# Tuning a minibinder against Tae4, one side chain at a time

Tae4 from Helicobacter is an amidase effector of the type VI secretion system. The site considered here is a largely hydrophobic surface, formed by helices together with neighboring strands and loops.

Target sequence: MVGGTPLSEYINYKNFFGRSAGYADYSNTCALQVSYALNYGGMPIKDSISRDKTKRPKGFENVTILQGTDNHNYITGVINITSFLQLKSFWGNADEPYNPKTMTTKQENINFYNNEFSKFDKSGVVAMIISGWSNADGHITLWNGKDKKFLDNFNYLLDVRDIVIIKKLYFWELL

Starting minibinder, 63 residues: MLTEDELKGDDMSPEERAVLIKASRFVLAYLMAGNSPAAEEALRRMEEAEEEFRRLRRERRRR

In silico complex, binder last:
């Protein structure tokens, strides 16, 4: 498989995108992994979303788009990549009932997990828009509906930090 | 993985697109699962979806 783990390629990411200290400290690379999956999974971003801001779908004019040395386009940031995934040219709208689930408070996160999501039996991709992080706007990971676990071995809905709140949760089924 | 030539169709049937969406999701699952047993399953599913895409495209082009 092409590519390596995001952390193991830290120096490679600088060379891969070229330039500048602005790309040196990506603490959350899941949006880049999703970009890679689109580019090499049959839905190249460059075929649908231009780097020329004047040719983009409305609402995407100011999204940062990086070009790698593989001549593919990459999107950093979970809010942006989640919006792109919902376009008809990519995955389309997230699946009911999480297209998205919208929450405002930490108590809502806790109640949602304990009473609802902990019982969710479908497996797939989860995108979470998260407030309260200093260097990322969310996280994308996998949910195993059989085992009722996130891939990461960390439950973001139950993060103990009161300021870390999942504002939106999206789900697309794998199987 | 599907090659650029395999993807460079001028249009795509709804059935082909559905399979391609599935393939891209399995590519992501494969990347995220690393060397775990889940990665082996994601790879199998990815390859199955890619072969189904090739099959559907061959059938439509045959006419």
């Amino acid at each position: 498989m092409v590519g390596g783990t995001p952390l193991s390629e830290y120096i490679n990411y600088k060379n891969f995108f070229g330039r500048s200290a602005g790309y040196a400290d990506y603490s959350n690379t899941c949006a880049l992994q999703v970009s890679y999956a689109l580019n090499y999974g049959g839905m190249p971003i460059k075929d649908s979303i231009s780097r020329d801001k004047t040719k983009r779908p409305k609402g995407f004019e100011n999204v940062t788009i990086l070009q790698g040395t593989d001549n593919h386009n990459y999107i950093t940031g979970v809010i942006n990549i989640t919006s792109f995934l919902q376009l008809k040219s990519f995955w389309g709208n997230a699946d009911e009932p999480y297209n998205p689930k919208t929450m405002t408070t930490k108590q809502e996160n806790i109640n949602f997990y304990n009473n609802e999501f902990s019982k969710f039996d479908k497996s797939g991709v989860v995108a979470m828009i998260i407030s309260g992080w200093s260097n990322a706007d969310g996280h994308i990971t996998l949910w195993n509906g059989k085992d009722k676990k996130f891939l990461d071995n960390f439950n973001y809905l139950l993060d103990v930090r009161d300021i870390v709140i999942i504002k939106k949760l999206y789900f697309w089924e794998l199987l | 993985m599907l090659t650029e030539d395999e993807l460079k169709g001028d249009d795509m049937s709804p059935e082909e697109r559905a399979v391609l969406i599935k393939a891209s999701r399995f590519v992501l699952a494969y990347l995220m699962a690393g060397n775990s047993p889940a990665a082996e399953e994601a790879l199998r599913r990815m390859e199955e979806a890619e072969e189904e895409f090739r099959r559907l495209r061959r059938e439509r082009r045959r006419r």

The binder meets this site mainly through its first helix, with help from its N-terminal loop. All structures and effects described here come from computation rather than experiment. Each mutant carries one substitution and is compared with the baseline, the best design so far.

## F26I

Binder Phe26, in the first helix, rests against target Leu174 and Leu175. If F26I is engineered into this binder, the target is predicted to find it a looser partner. Isoleucine keeps Leu174 but loses Leu175, and contacts shift elsewhere. The aromatic ring probably spans these leucines better, and Phe26 stays.

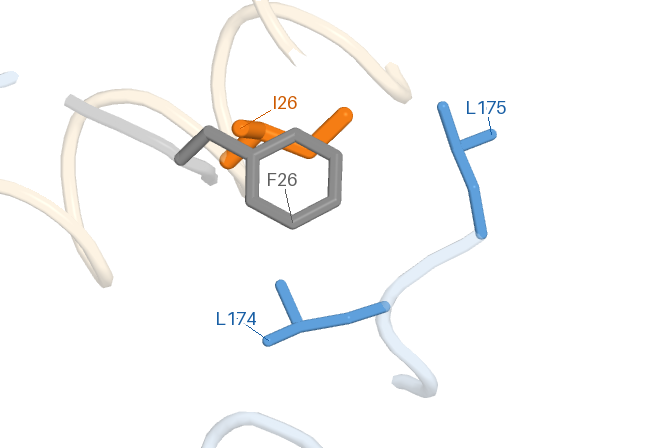
F26I beside target Leu174 and Leu175, with the old side chain gray, the new one orange and target residues blue. In every panel, a dashed line is a polar contact in that particular model; a bond that most other predictions lack is treated as absent in the text.

## M32Y

Further along the helix, binder Met32 lies on target strand residues Ile140, Thr141 and Leu142. Upon M32Y, the modelled complex forms about as readily. Tyrosine keeps these partners and adds target Gln33, while binder Ala29 loses Leu142. There seems to be room for a ring but little reward, so Met32 remains.

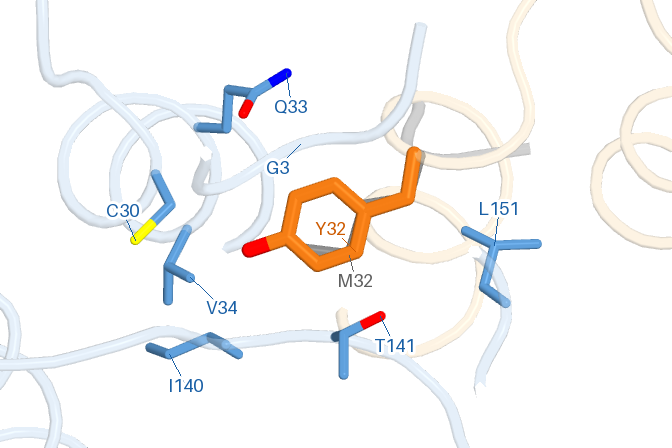
M32Y with nearby target residues, including Gln33, Ile140 and Thr141.

## R25I

Binder Arg25 lies against target Trp91 and Trp172 and hydrogen-bonds to the Glu173 backbone. Owing to R25I, the complex is predicted to weaken greatly. The mutant cannot be placed reliably on the target, so its contacts are unknown. Isoleucine plausibly lacks both the reach to cover the tryptophans and a polar tip for the backbone. Arg25 is kept.

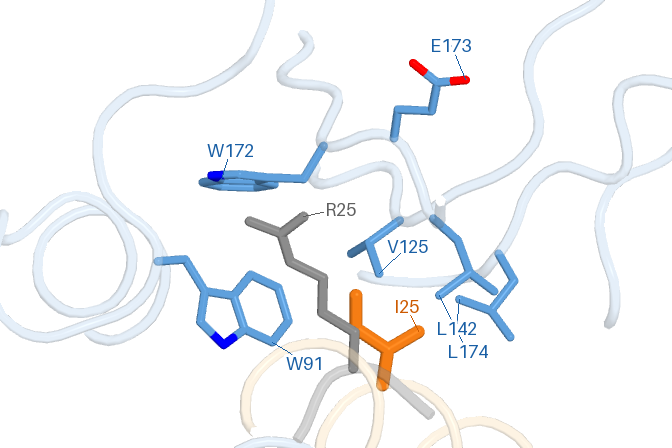
R25I with target residues including Trp91, Trp172 and Glu173.

## L7Q

Binder Leu7, in the N-terminal loop, touches target Gly42. With L7Q built in, the target is expected to find the binder a looser partner. Glutamine makes no lasting target contact, and binder Leu20 loses target Met43. A nonpolar side chain may help hold this loop against the target, and the baseline keeps leucine.

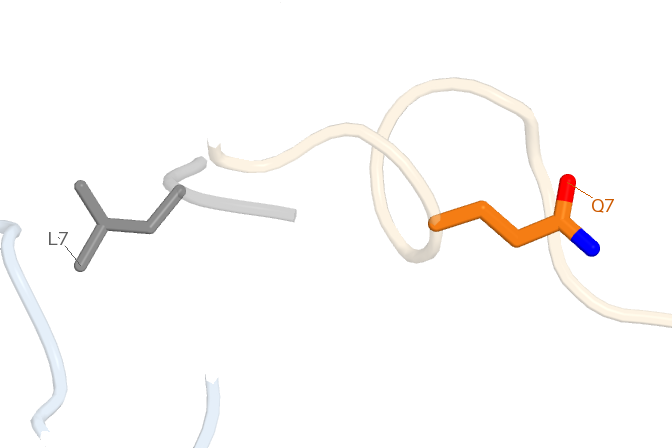
L7Q, with the old binder laid onto the new pose and no target residue near enough to draw.

## S24T

Binder Ser24, in the first helix, touches target Gly41 and hydrogen-bonds to Trp91. Upon S24T, the complex is predicted to form more readily. Threonine preserves both interactions and also meets target Ala37, Leu38 and Met43, while binder Arg17 gains a hydrogen bond to the target's Lys88 backbone. The added methyl group likely fills a small hydrophobic space without sacrificing the hydroxyl. S24T enters the baseline.

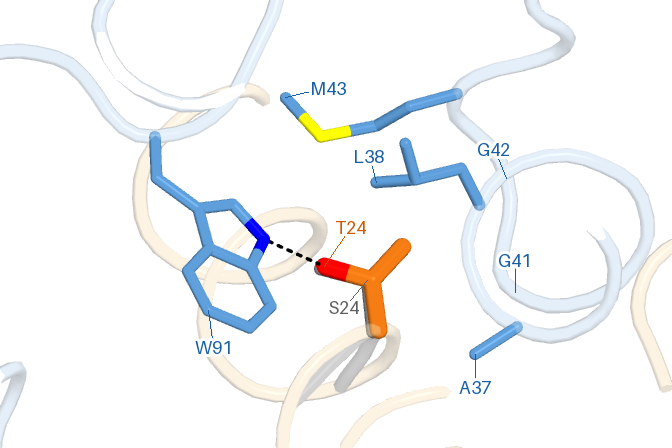
S24T among target Ala37, Leu38, Gly41, Met43 and Trp91.

## G34T

Binder Gly34 sits in the loop after the first helix, with no consistent target contact. Owing to G34T, the computed complex weakens. Threonine finds no partner either, while binder Arg17 loses its bond to target Lys88 and binder Ala29 loses target Leu174. Glycine may allow a turn that a branched residue strains, and it stays.

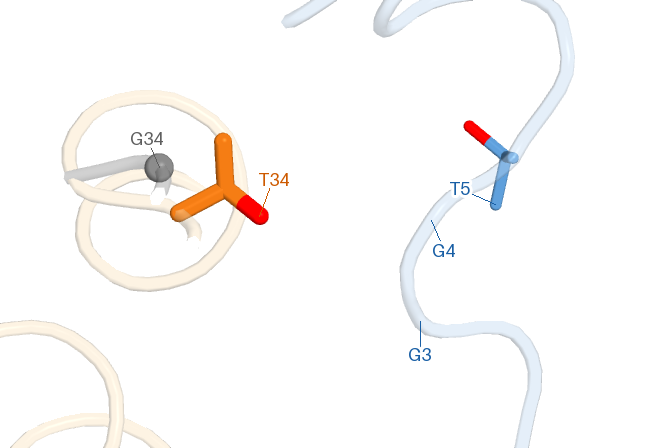
G34T near target Gly3, Gly4 and Thr5.

## A23V

Binder Ala23, in the first helix, only grazes target Gly41. If A23V is introduced, the target is predicted to find an essentially unchanged partner. Valine settles against Gly41, but binder Glu4 loses a salt bridge to target Lys46 and binder Leu7 loses target Pro44. The gain and losses may cancel, and the substitution is not carried forward.

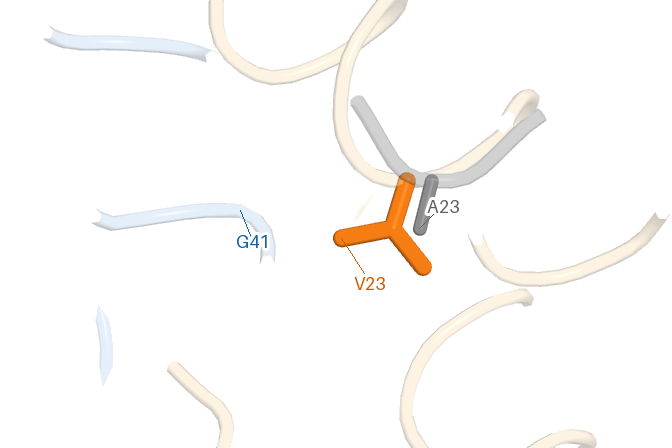
A23V next to target Gly41.

## L7E

In the baseline, binder Leu7 contacts target Gly42 and Pro44. Upon L7E, the modelled complex forms less readily. Glutamate has no stable hold on the target, and binder Thr24 loses target Ala37. As with glutamine, a polar group seems poorly suited to this glycine and proline surface, so Leu7 remains.

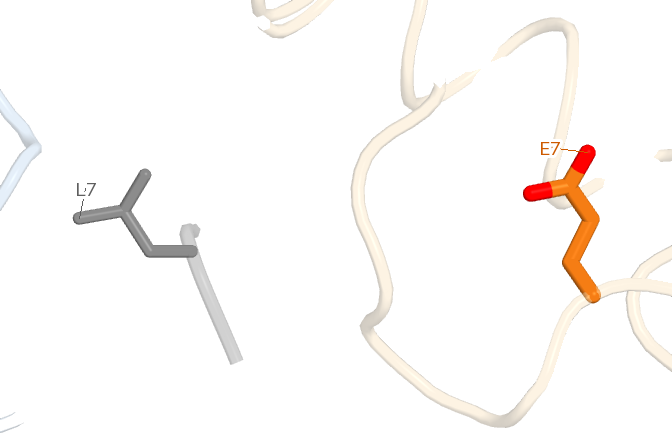
L7E, with the old binder superimposed on the new pose and no target residue close enough to show.

## L7M

Methionine offers a nonpolar replacement for binder Leu7 against target Gly42 and Pro44. Owing to L7M, the complex is expected to weaken. Both contacts survive, but binder Thr24 and Ala29 lose target Ala37 and Leu174, respectively. Hydrophobicity alone appears insufficient: leucine's branched shape may seat the loop better than a flexible chain does. The baseline is unchanged.

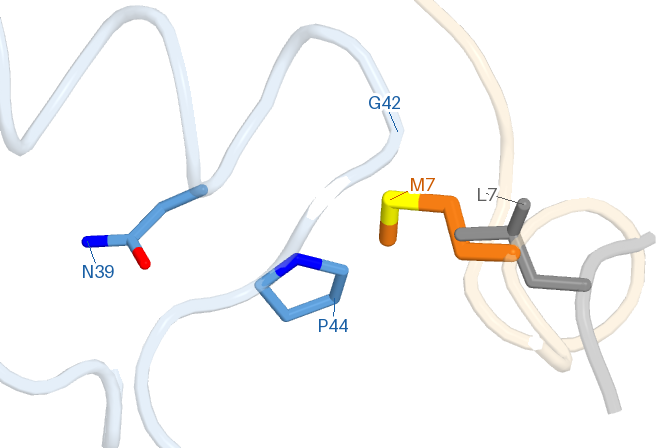
L7M beside target Asn39, Gly42 and Pro44.

## R17T

Early in the first helix, binder Arg17 hydrogen-bonds to the target backbone at Lys88 and Ser89. If R17T is engineered in, the target is predicted to hold the binder about as tightly. The shorter threonine makes no persistent target contact. These hydrogen bonds may be worth little because water can replace them. With no gain, Arg17 stays.

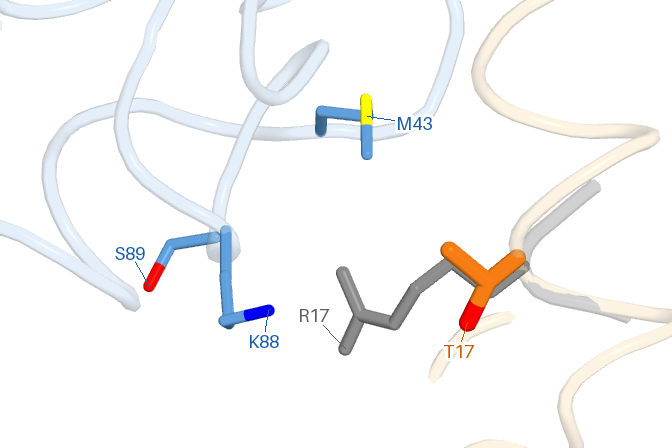
R17T with target Met43, Lys88 and Ser89.

## G34Q

Glutamine replaces binder Gly34, the loop residue with no regular target partner. Upon G34Q, the complex is computed to form less readily. The new side chain merely brushes target Met1, and the contacts do not explain the decline. Together with G34T, it suggests that the loop benefits from glycine's backbone freedom. Gly34 is retained.

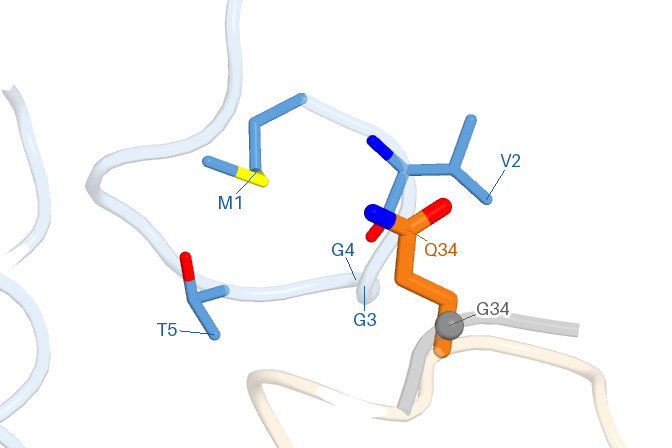
G34Q beside target residues Met1 through Thr5.

## V27L

Binder Val27, in the first helix, rests on target Ala37. Owing to V27L, the predicted complex strengthens. Leucine keeps Ala37 and reaches target Tyr40, while binder Leu31 gains contact with target Leu7. The longer side chain probably fills space against the target helix, and leucine also generally suits a helix better than valine. V27L joins S24T in the baseline.

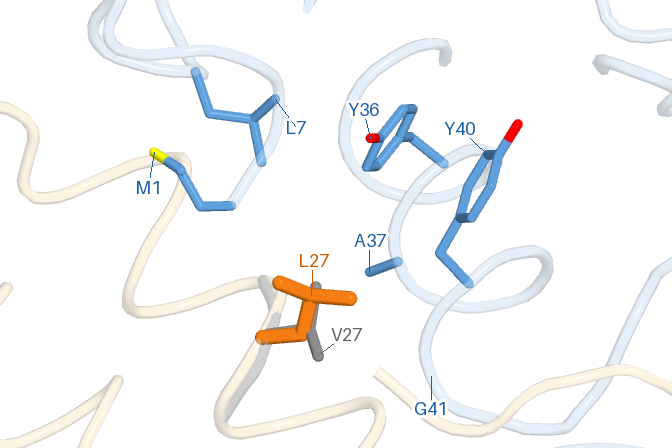
V27L with target residues including Leu7, Ala37 and Tyr40.

## R17K

Binder Arg17 now hydrogen-bonds to the backbone of target Lys88. With R17K in place, the target is expected to find much the same partner. Lysine preserves the positive charge and the bond. Since threonine is also tolerated without either, this position seems to contribute little. The baseline keeps arginine.

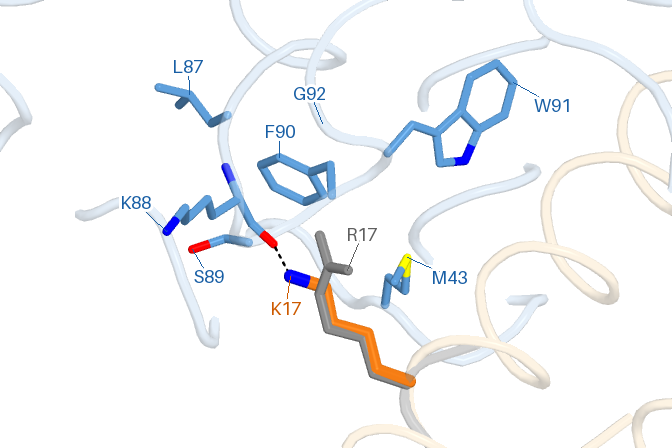
R17K near target Met43 and residues Leu87 through Gly92.

## L27S

Binder Leu27 fits against target Ala37 and Tyr40. Upon L27S, the modelled complex forms far less readily. Serine hydrogen-bonds to the Ala37 backbone but gives up leucine's packing. Binder Arg17, Thr24 and Leu28 also lose target Lys88, Ala37 and Gln33, respectively. A new hydrogen bond apparently cannot repay the loss of nonpolar bulk here, so Leu27 stays.

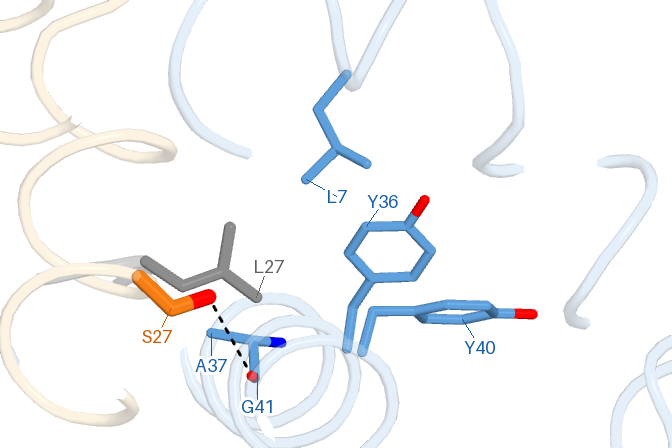
L27S facing target residues including Tyr36, Ala37 and Tyr40.

## L31I

Near the end of the first helix, binder Leu31 touches target Leu7, Ile11, Gln33 and Tyr36. After L31I, the complex is predicted to hold about as before. Isoleucine retains these neighbors and adds target Ala37. The patch seems to accept either branching pattern, and the baseline does not change.

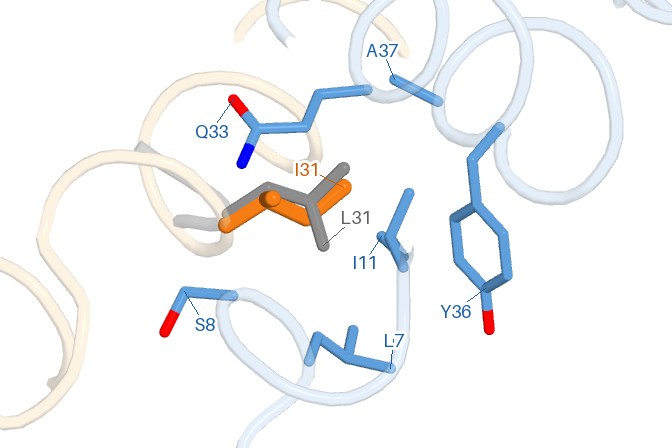
L31I among target Leu7, Ile11, Gln33, Tyr36 and Ala37.

## T24S

Binder Thr24 contacts target Ala37, Leu38, Gly41 and Met43 and hydrogen-bonds to Trp91. If T24S restores the original serine, the target is predicted to find a roughly unchanged partner. Serine keeps Leu38, Gly41 and the hydrogen bond, while binder Leu31 loses target Leu7. The methyl group that helped earlier may matter less now that binder Leu27 packs nearby, a reminder that a substitution's value can depend on its background. Thr24 remains.

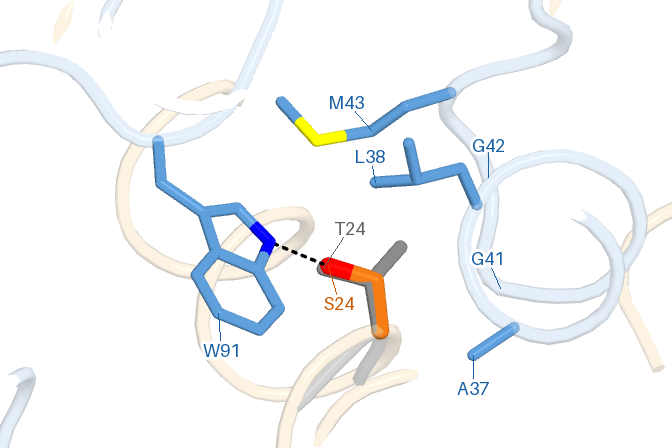
T24S among target Ala37, Leu38, Gly41, Met43 and Trp91.

## L31A

Alanine replaces binder Leu31, which lies against target Leu7, Ile11, Gln33 and Tyr36. Following L31A, the computed complex stays about as stable. Alanine still touches target Leu7, and its backbone hydrogen-bonds to that of target Ser8. Binder Met1 and Leu27 pick up target Tyr36, perhaps compensating for the lost bulk. Leu31 is kept.

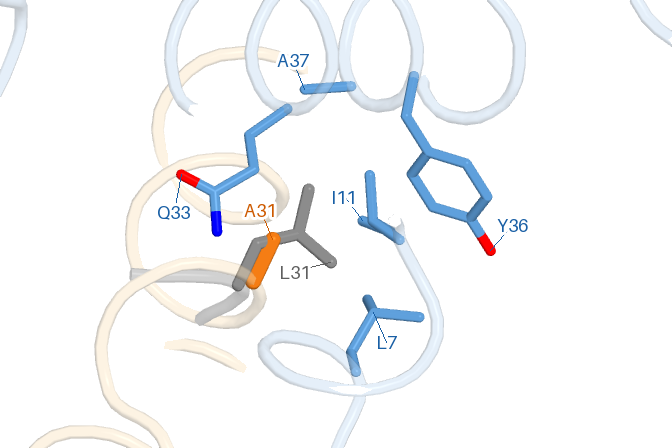
L31A with target Leu7, Ile11, Gln33, Tyr36 and Ala37.

## S24T with V27L

The best design carries S24T and V27L. It is predicted to bind far better than the starting design, and its interface is modelled with confidence.

Final sequence: MLTEDELKGDDMSPEERAVLIKATRFLLAYLMAGNSPAAEEALRRMEEAEEEFRRLRRERRRR

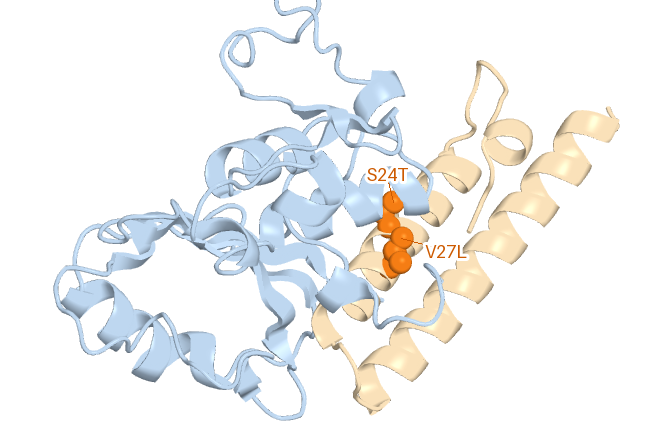
The whole final complex, with the target pale blue, the binder pale orange and the S24T and V27L side chains as orange spheres.

## What Tae4 wants from a binder

The predictions favor a helix with a closely fitting hydrophobic face, in which binder positions 25 and 27 are the most sensitive of those tested. Position 25 favors arginine, which lies along target Trp91 and Trp172 and reaches the Glu173 backbone. Position 27 favors leucine, nonpolar and long enough to span target Ala37 and Tyr40. Nearby, binder Phe26 covers target Leu174 and Leu175, and a small hydroxyl-bearing residue at binder position 24 bonds to target Trp91, with threonine matching or beating serine depending on the background.

Binder Leu20, Ile21, Leu28 and Ala29 also line the interface, but their preferences are untested. Positions 17, 23, 31 and 32 tolerate the substitutions tried without predicted gain, so an added contact does not by itself mean a better design. In the binder's loops, the predictions favor leucine at 7 and glycine at 34.

The changes to avoid, by these predictions, are isoleucine at 25 or 26, a small polar residue at 27, polar or long flexible side chains at 7, and added bulk at 34.